Mutating a nanobody against a bacterial SCP domain protein

A valine ends the target's chain, so its greasy, branched side chain sits right beside the terminal carboxylate. Around it lie short stretches of helix and loop, mixing hydrophobic residues with arginines and glutamates. The target is a bacterial SCP orthologue domain-containing protein from Bifidobacterium aquikefiri, possibly just one domain of it, and the binder is a nanobody.

Target sequence: MQQWAEGARRMLPAQAGEEERSRFVSPDLPRAVWAMSVRYSLYLLQLRAPGPGVEVRVAPWGAVKILDGPASDPHNLTPPDVIELEPDVWLRLACGITTWSEEKQAGHISAIGERDDLSRLLPLV

Starting nanobody: QVQLVESGGGLVQAEGSLRLSCLVSGDVDLLNLVGWYRQAPGKQREFVARINLFDIILYADSVRGRFTISKDNSKKTLYLQMGSLQPEDTAVYYCRLTFGRDYWGQGTQVTVSS

Computed backbone of the complex, before any changes:
Amino acid sequence: MQQWAEGARRMLPAQAGEEERSRFVSPDLPRAVWAMSVRYSLYLLQLRAPGPGVEVRVAPWGAVKILDGPASDPHNLTPPDVIELEPDVWLRLACGITTWSEEKQAGHISAIGERDDLSRLLPLV
Amino acid sequence: QVQLVESGGGLVQAEGSLRLSCLVSGDVDLLNLVGWYRQAPGKQREFVARINLFDIILYADSVRGRFTISKDNSKKTLYLQMGSLQPEDTAVYYCRLTFGRDYWGQGTQVTVSS
């Protein structure tokens, strides 16, 4: 995760500058760095908010279930609460580079169900 | 057990400056994710600034350019340097640490007079 964070930090505005560079960074890093960073950050999310209630998917590297509430059950036709994010979106949120509202306004968050806002759990690092 | 204690609040005239401190004690080796929040009377607690383990900083738009967050891991202390203070900055300021769980301080009052 440190390698991903350093790669992203290098793309961010250097300082209180007048320069308003986009914080929607997506650093060019090895696939293994992306995979390990996504898996570790999803583990931290689950540790912070354990439960079967909401599935958070960050394809292709992982998914976890978080928060209290009924689990989805195809046998009983219980629909899932699902949040789906691209890896760069998720890692920006986990590192606090962007906020939930910023990514949602940009159209980067796909959510199904009532529990569709993770802002109170973020950032993780 | 983890405890957070804010200090440095007080009464200051508009355009003045204050420096808040938050001392973290207990079973915490590093200041992983730490930040400042504030609550004015009759309002909800709002985000002010935070700094993470990798020194990535975020400010609320209302304070960007006027406030500076910093930390000293060796002293387990979080700081907020507040400049160009205005009456609307009047609030109780809380520090927050996230390390597995969320820990909150008791708050320090900042009052900015015109």
């Amino acid at each position: 995760m440190q390698q991903w964070a350093e790669g992203a930090r290098r793309m961010l505005p250097a300082q209180a500058g007048e320069e308003e560079r986009s914080r929607f960074v997506s650093p060019d890093l090895p696939r293994a760095v992306w995979a390990m960073s996504v898996r570790y950050s999803l583990y931290l999310l689950q540790l912070r908010a354990p439960g079967p209630g909401v599935e958070v998917r960050v394809a292709p590297w992982g998914a976890v279930k978080i928060l209290d509430g009924p689990a989805s059950d195809p046998h009983n036709l219980t629909p899932p609460d699902v949040i789906e994010l691209e890896p760069d979106v998720w890692l920006r949120l986990a590192c606090g580079i962007t906020t939930w509202s910023e990514e949602k306004q940009a159209g980067h968050i796909s959510a199904i169900g009532e529990r569709d806002d993770l802002s109170r759990l973020l950032p993780l690092v | 057990q983890v405890q957070l204690v804010e200090s440095g609040g007080g009464l200051v005239q508009a355009e003045g400056s204050l420096r808040l401190s938050c001392l973290v004690s207990g079973d915490v080796d590093l200041l992983n994710l730490v930040g400042w929040y504030r609550q004015a009377p009759g309002k909800q607690r709002e985000f002010v600034a935070r700094i993470n383990l990798f020194d990535i900083i975020l400010y609320a738009d209302s304070v960007r350019g006027r406030f500076t967050i910093s930390k000293d891991n060796s002293k387990k202390t979080l700081y907020l340097q507040m400049g160009s203070l205005q009456p609307e900055d009047t609030a109780v300021y809380y520090c927050r640490l996230t390390f597995g769980r969320d820990y909150w301080g008791q708050g320090t009052q900042v009052t900015v007079s015109s």

Every structure and outcome here is a computed prediction, untested in the lab. Residues are numbered sequentially along each chain, not by an antibody scheme, and all mutations are in the binder. The starting design, which cannot be placed on the target with confidence, is the first running best.

Trial 1. With F54G+I56L+D102Y, the binder is predicted to hold the target more loosely. The mutations remove an aromatic ring from CDR2, reshape a nearby aliphatic side chain and replace an acid in CDR3. Neither design has a trustworthy binding pose, so contacts cannot explain the difference, and the starting design stays.

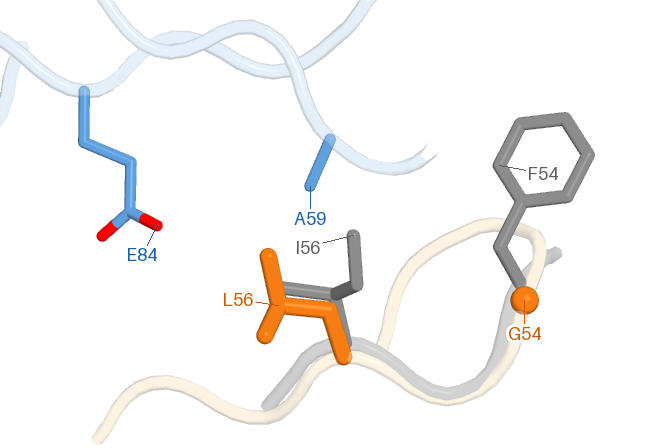
I56L and F54G with the target's Ala59 and Glu84; in these close-ups, old side chains are gray, new ones orange and target residues blue. In every panel, a dashed line is a polar contact in that particular model; the discussion ignores those that don't recur across predictions.

Trial 2. According to the prediction, L33G+R50E+D102N makes the binder worse at holding the target. CDR1 loses a hydrophobic side chain, a CDR2 charge is reversed and a CDR3 charge is neutralized. The placement is still uncertain, so no single mutation can be blamed, and none is kept.

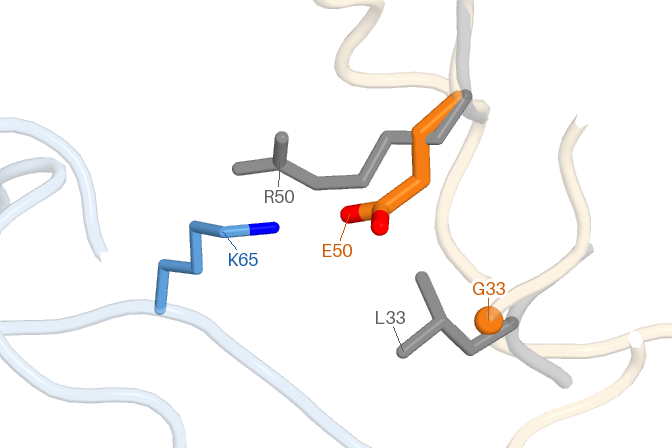
R50E and L33G, shown with the target's Lys65.

Trial 3. After R50M, the binder is expected to lose affinity relative to the running best. Methionine keeps much of arginine's length but lacks its charge and side-chain hydrogen bond donors. That hints at a use for the polar tip, though without a reliable pose we cannot name a partner. Arg50 stays.

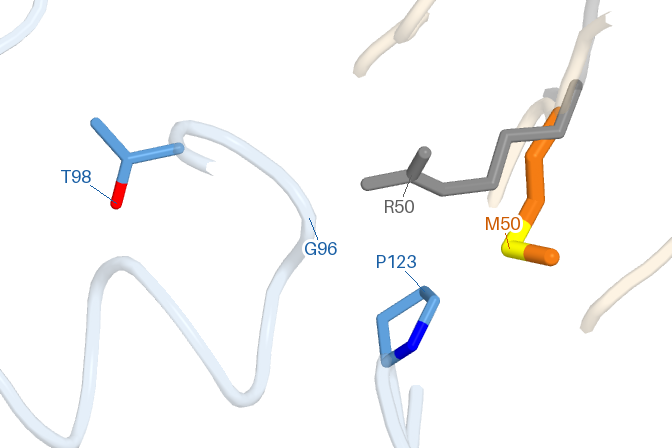
R50M, shown with the target's Gly96, Thr98 and Pro123.

Trial 4. For L30R+F54Y+G100L, predicted binding improves, and a confident pose appears. Tyr54 in CDR2 lies against the target's Met1, Gln2, Ala5 and Val125, while its backbone hydrogen-bonds to the target's Arg9. Leu100 in CDR3 rests on the target's Leu47, and Arg30 in CDR1 makes no lasting contact. Tyrosine's ring and polar tip plausibly suit this partly greasy, partly polar spot where the target's chain ends meet, but its contribution is not isolated. All three mutations carry forward.

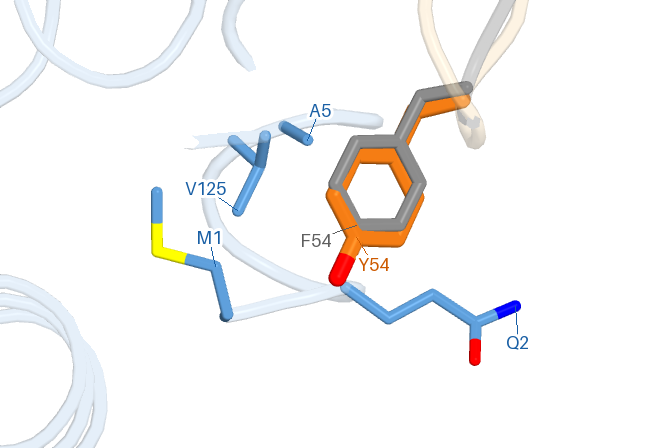
F54Y, shown with the target's Met1, Gln2, Ala5 and Val125.

Trial 5. For the binder carrying L33V+Y54K+T98L, association is predicted to be strongly disfavored relative to the running best. The pose becomes unreliable. Leu33 had covered the target's Pro123 and Val125, Tyr54 had bridged the chain ends, and Thr98 had only grazed the target's Arg48. A shorter valine may not reach its partners, and a flexible, charged lysine is probably a poor substitute for a ring. The set is discarded.

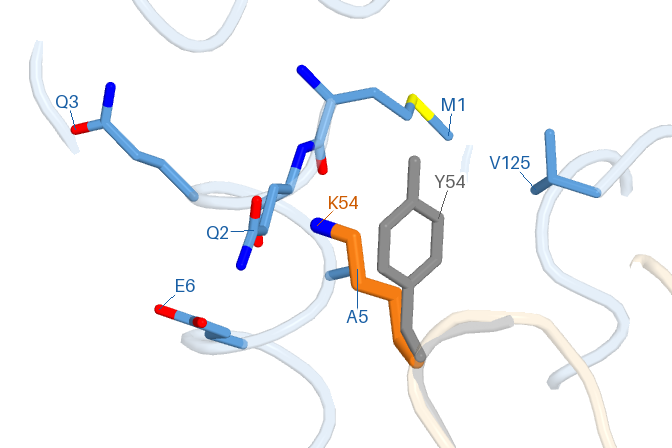
Y54K on the earlier design's pose, with the target's Met1, Gln2, Gln3, Ala5, Glu6 and Val125.

Trial 6. The model estimates that Y54Q+D102T sharply diminishes binding. Glutamine can hydrogen-bond but lacks the flat face that Tyr54 presents to the target's Ala5 and Val125. Threonine cannot replace the salt bridge from the binder's Asp102 to the target's Arg48. Either loss could explain why the variant has no dependable pose, and neither mutation is kept.

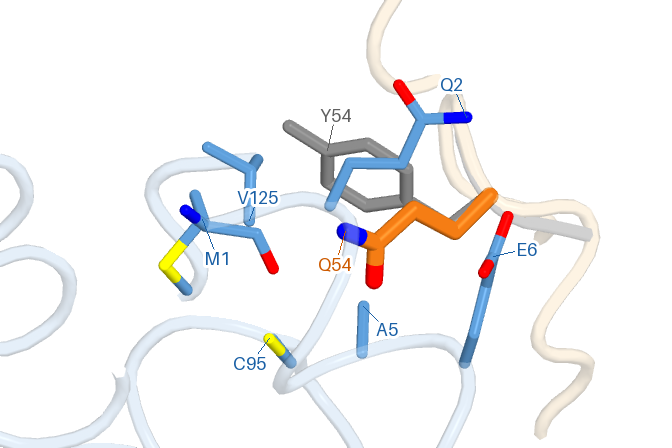
Y54Q on the earlier design's pose, with the target's Met1, Gln2, Ala5, Glu6, Cys95 and Val125.

Trial 7. With L33F+I57R, the binder is predicted to hold the target far more loosely, and its placement becomes uncertain. Phenylalanine may be too bulky where Leu33 meets the target's Pro123 and Val125. Ile57 has no stable target contact, but arginine there could still disturb CDR2. Smaller and larger replacements for Leu33 have both fared badly, though always alongside other mutations. The running best stands.

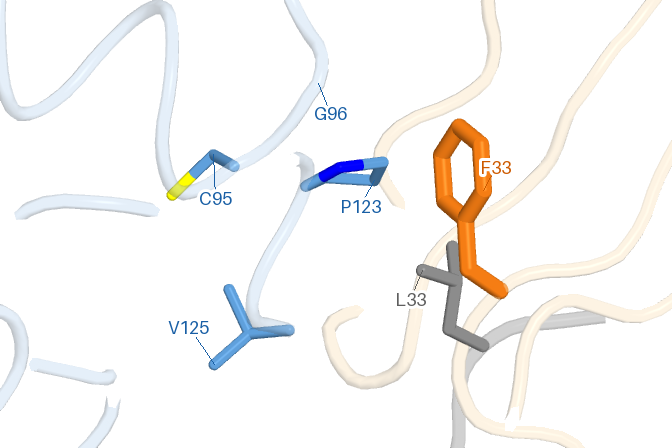
L33F, shown with the target's Cys95, Gly96, Pro123 and Val125.

Trial 8. According to the prediction, L58F+R96D+D102E makes the binder much worse at holding the target. Leu58 had only brushed the target's Arg23, Gly96 and Thr99. The binder's Arg96 sat near the target's Arg48, so an acid there looks attractive on paper, and glutamate at 102 keeps the charge that paired with Arg48. Yet no credible pose survives. The new ring may crowd the interface, or the other mutations may rearrange CDR3. All are dropped.

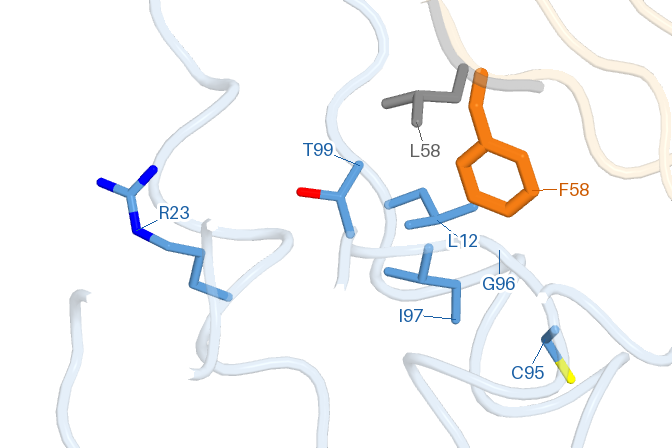
L58F, shown with the target's Leu12, Arg23, Cys95, Gly96, Ile97 and Thr99.

Trial 9. After T98Q+R101G, the binder is expected to gain affinity over the running best. Position 98 trades a glancing contact with the target's Arg48 for one with Pro123, and position 101 has no steady partner before or after. The pose shifts, however. The binder's Asn32 takes up contact with Val125, while Leu33 leaves Val125 and gains the target's Gly96. Arg50 lets go of Pro123 and the Gly96 backbone and approaches the target's like-charged Arg23. A more flexible, less positive CDR3 may allow a better overall fit, though the contacts leave the cause open. Both mutations carry forward.

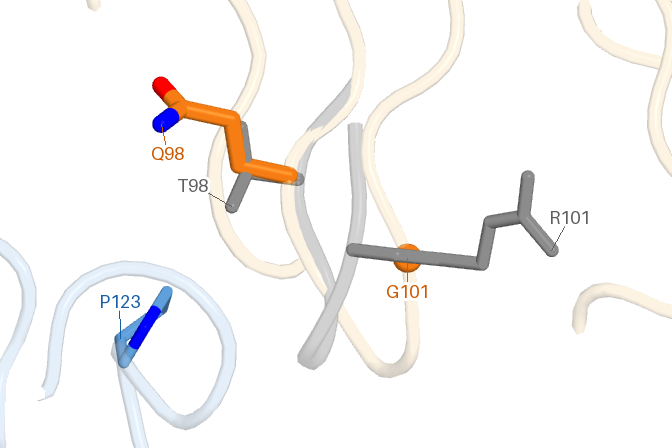
T98Q and R101G, shown with the target's Pro123.

Trial 10. For L58M, predicted binding improves. In the current pose, Leu58 of CDR2 leans on the target's Arg23. Methionine keeps that contact and also reaches the target's Leu12. Because this mutation comes alone, the gain belongs to it, probably through the added hydrophobic packing. Notice that arginine's long aliphatic stem can itself serve as a packing surface. Met58 joins the running best.

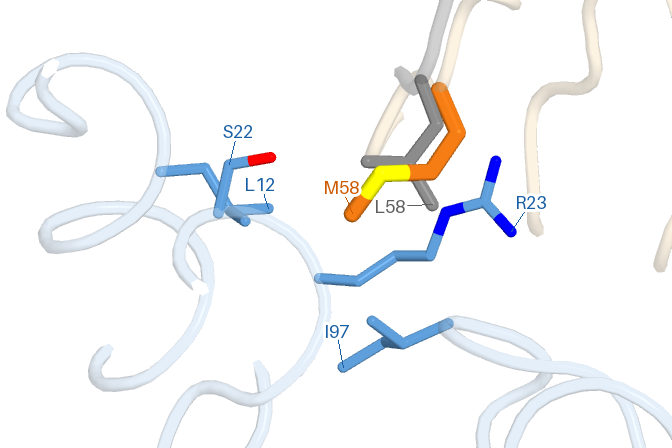
L58M, shown with the target's Leu12, Ser22, Arg23 and Ile97.

Trial 11. For the binder carrying I56Y+F99L, the computed association is strongly disfavored, and confidence in the pose is lost. Ile56 had nestled among the target's Arg9, Leu12 and Ile97, where tyrosine may not fit. Phe99 in CDR3 had pressed on Val125, which leucine may cover less well. We cannot separate possible crowding at one position from lost surface at the other, and both original residues stay.

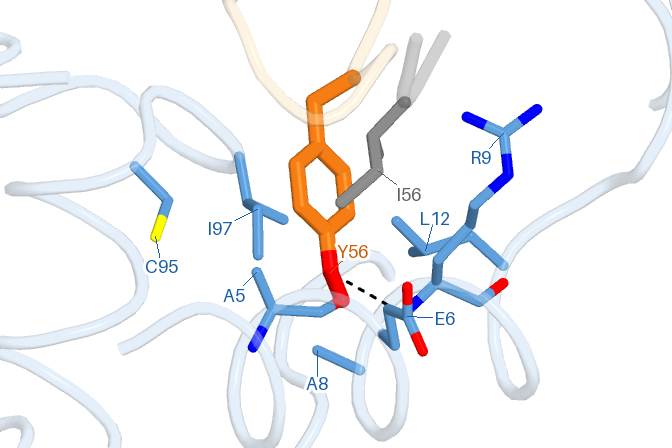
I56Y, shown with the target's Ala5, Glu6, Ala8, Arg9, Leu12, Cys95 and Ile97.

Trial 12. The model estimates that R30S+L53Y+M58I boosts binding. The partners hardly change: Tyr53 sits on the target's Val125 as leucine did, Ile58 keeps methionine's contacts with Leu12 and Arg23, and position 30 still has none that persist. Isoleucine may fill its spot with less flexibility, or shedding a positive charge may help near the target's arginines, but the contacts do not settle it. All three mutations carry forward.

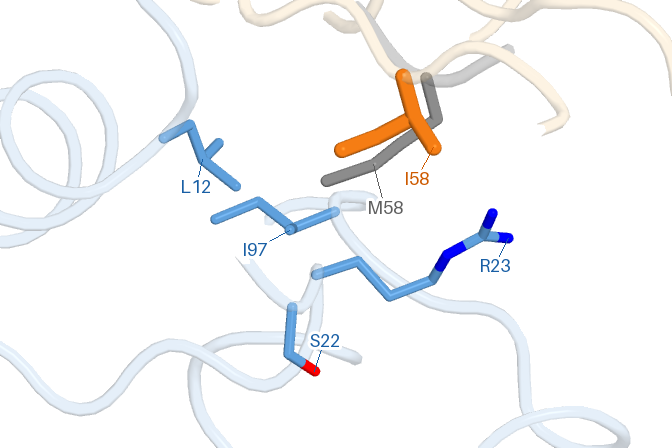
M58I, shown with the target's Leu12, Ser22, Arg23 and Ile97.

Trial 13. With N52L, the binder is predicted to hold the target far more loosely. Asn52 in CDR2 hydrogen-bonds to the backbone of the target's Cys95. Leucine is similar in size but cannot make that bond, and the variant has no reliable pose. This single mutation suggests that the target's backbone needs a polar partner here. Asn52 stays.

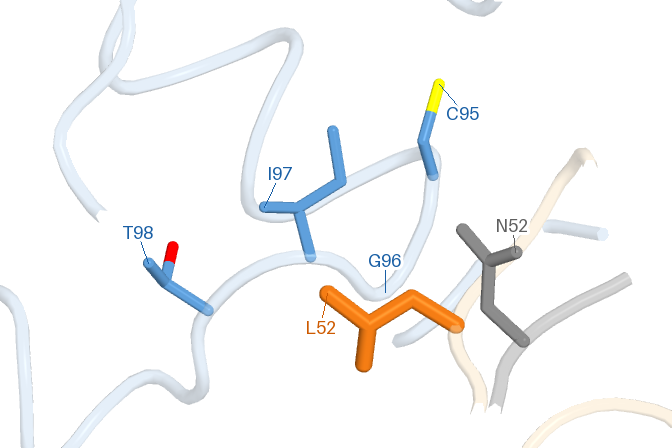
N52L on the earlier design's pose, with the target's Cys95, Gly96, Ile97 and Thr98.

Trial 14. According to the prediction, L100E makes the binder much worse at holding the target. Leu100 only skims the target's Arg48, and glutamate forms no salt bridge with it, nor any other stable contact. Instead the pose moves. Leu33 and Asn52 replace Asn32 against Val125, while Arg50 draws away from Arg23 and switches its hydrogen bond from the backbone of the target's Ile97 to that of Gly96. Leu100 may therefore help set the CDR3 shape or binding angle despite its slight contact. It is retained.

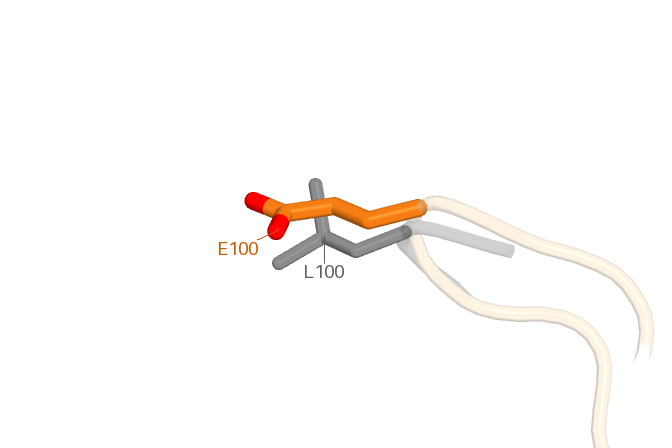
L100E, with no target residue near enough to be drawn.

Trial 15. After R50K, the binder is expected to suffer a large loss in affinity. Arg50, although close to the target's Arg23, hydrogen-bonds to the Ile97 backbone and forms a salt bridge with the target's Glu102. Lysine gives up both and bonds to the Gly96 backbone instead. Elsewhere, Tyr54 loses the target's Cys95 and Phe99 loses Val125, and new contacts from Ile56 to Cys95 and from Arg64 to the Gln15 backbone do not compensate. Charge alone seems insufficient, probably because arginine's broad guanidinium group can serve both partners at once. Arg50 stays.

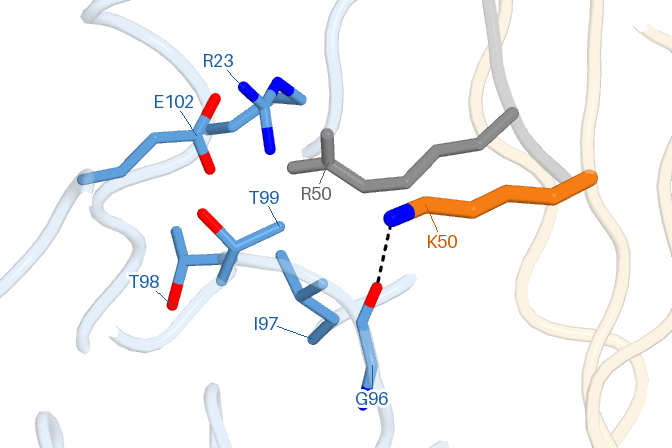
R50K, shown with the target's Arg23, Gly96, Ile97, Thr98, Thr99 and Glu102.

Trial 16. For Y53L, predicted binding is essentially unchanged. Leucine and tyrosine both rest on the target's Val125, so either hydrophobic surface appears adequate. This reversal also suggests that the gain in trial 12 came from R30S, M58I or both. The running best keeps Tyr53.

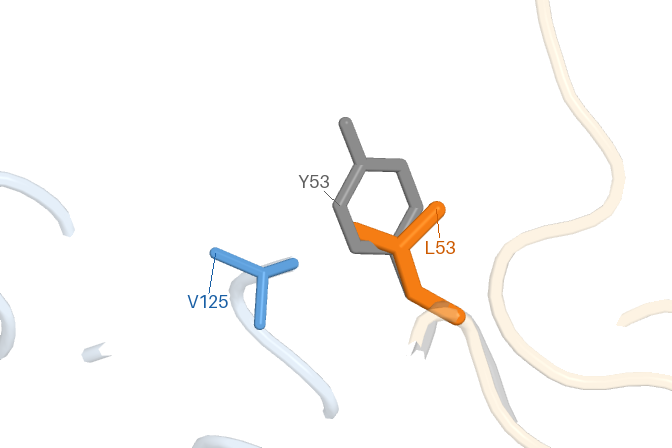
Y53L, shown with the target's Val125.

The best design overall comes from trial 12 and differs from the start by L30S+L53Y+F54Y+L58I+T98Q+G100L+R101G. It has a confidently modelled interface and is predicted to bind far better than the starting nanobody.

Final nanobody: QVQLVESGGGLVQAEGSLRLSCLVSGDVDSLNLVGWYRQAPGKQREFVARINYYDIIIYADSVRGRFTISKDNSKKTLYLQMGSLQPEDTAVYYCRLQFLGDYWGQGTQVTVSS

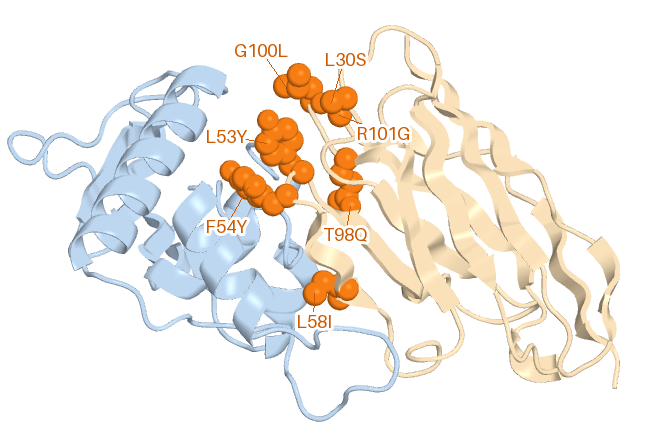
The final complex, with the target pale blue, the binder pale orange and side chains that differ from the start as orange spheres.

The predictions favor a binder that works mainly through CDR2 and surrounds the target's terminal Val125. Tyr54 spans that valine, Cys95 and the start of the target chain, joined at Val125 by Asn32, Phe99 and either tyrosine or leucine at 53. Leu33 covers the target's Gly96 and Pro123. Aliphatic side chains suit the neighboring patch, with Ile56 against Ala5, Arg9 and Ile97, and isoleucine or methionine at 58 against Leu12 and Arg23, where the backbone of the binder's Tyr59 adds a hydrogen bond.

The polar requirements look strict: asparagine at 52 for the target's Cys95 backbone, and arginine at 50 for its Ile97 backbone and Glu102. The clearest things to avoid, each tested alone, are leucine at 52, lysine at 50 and glutamate in place of Leu100. With less certainty, because these mutations came in groups, the predictions also discourage aromatic rings at 33, 56 and 58, and giving up the rings at 54 and 99.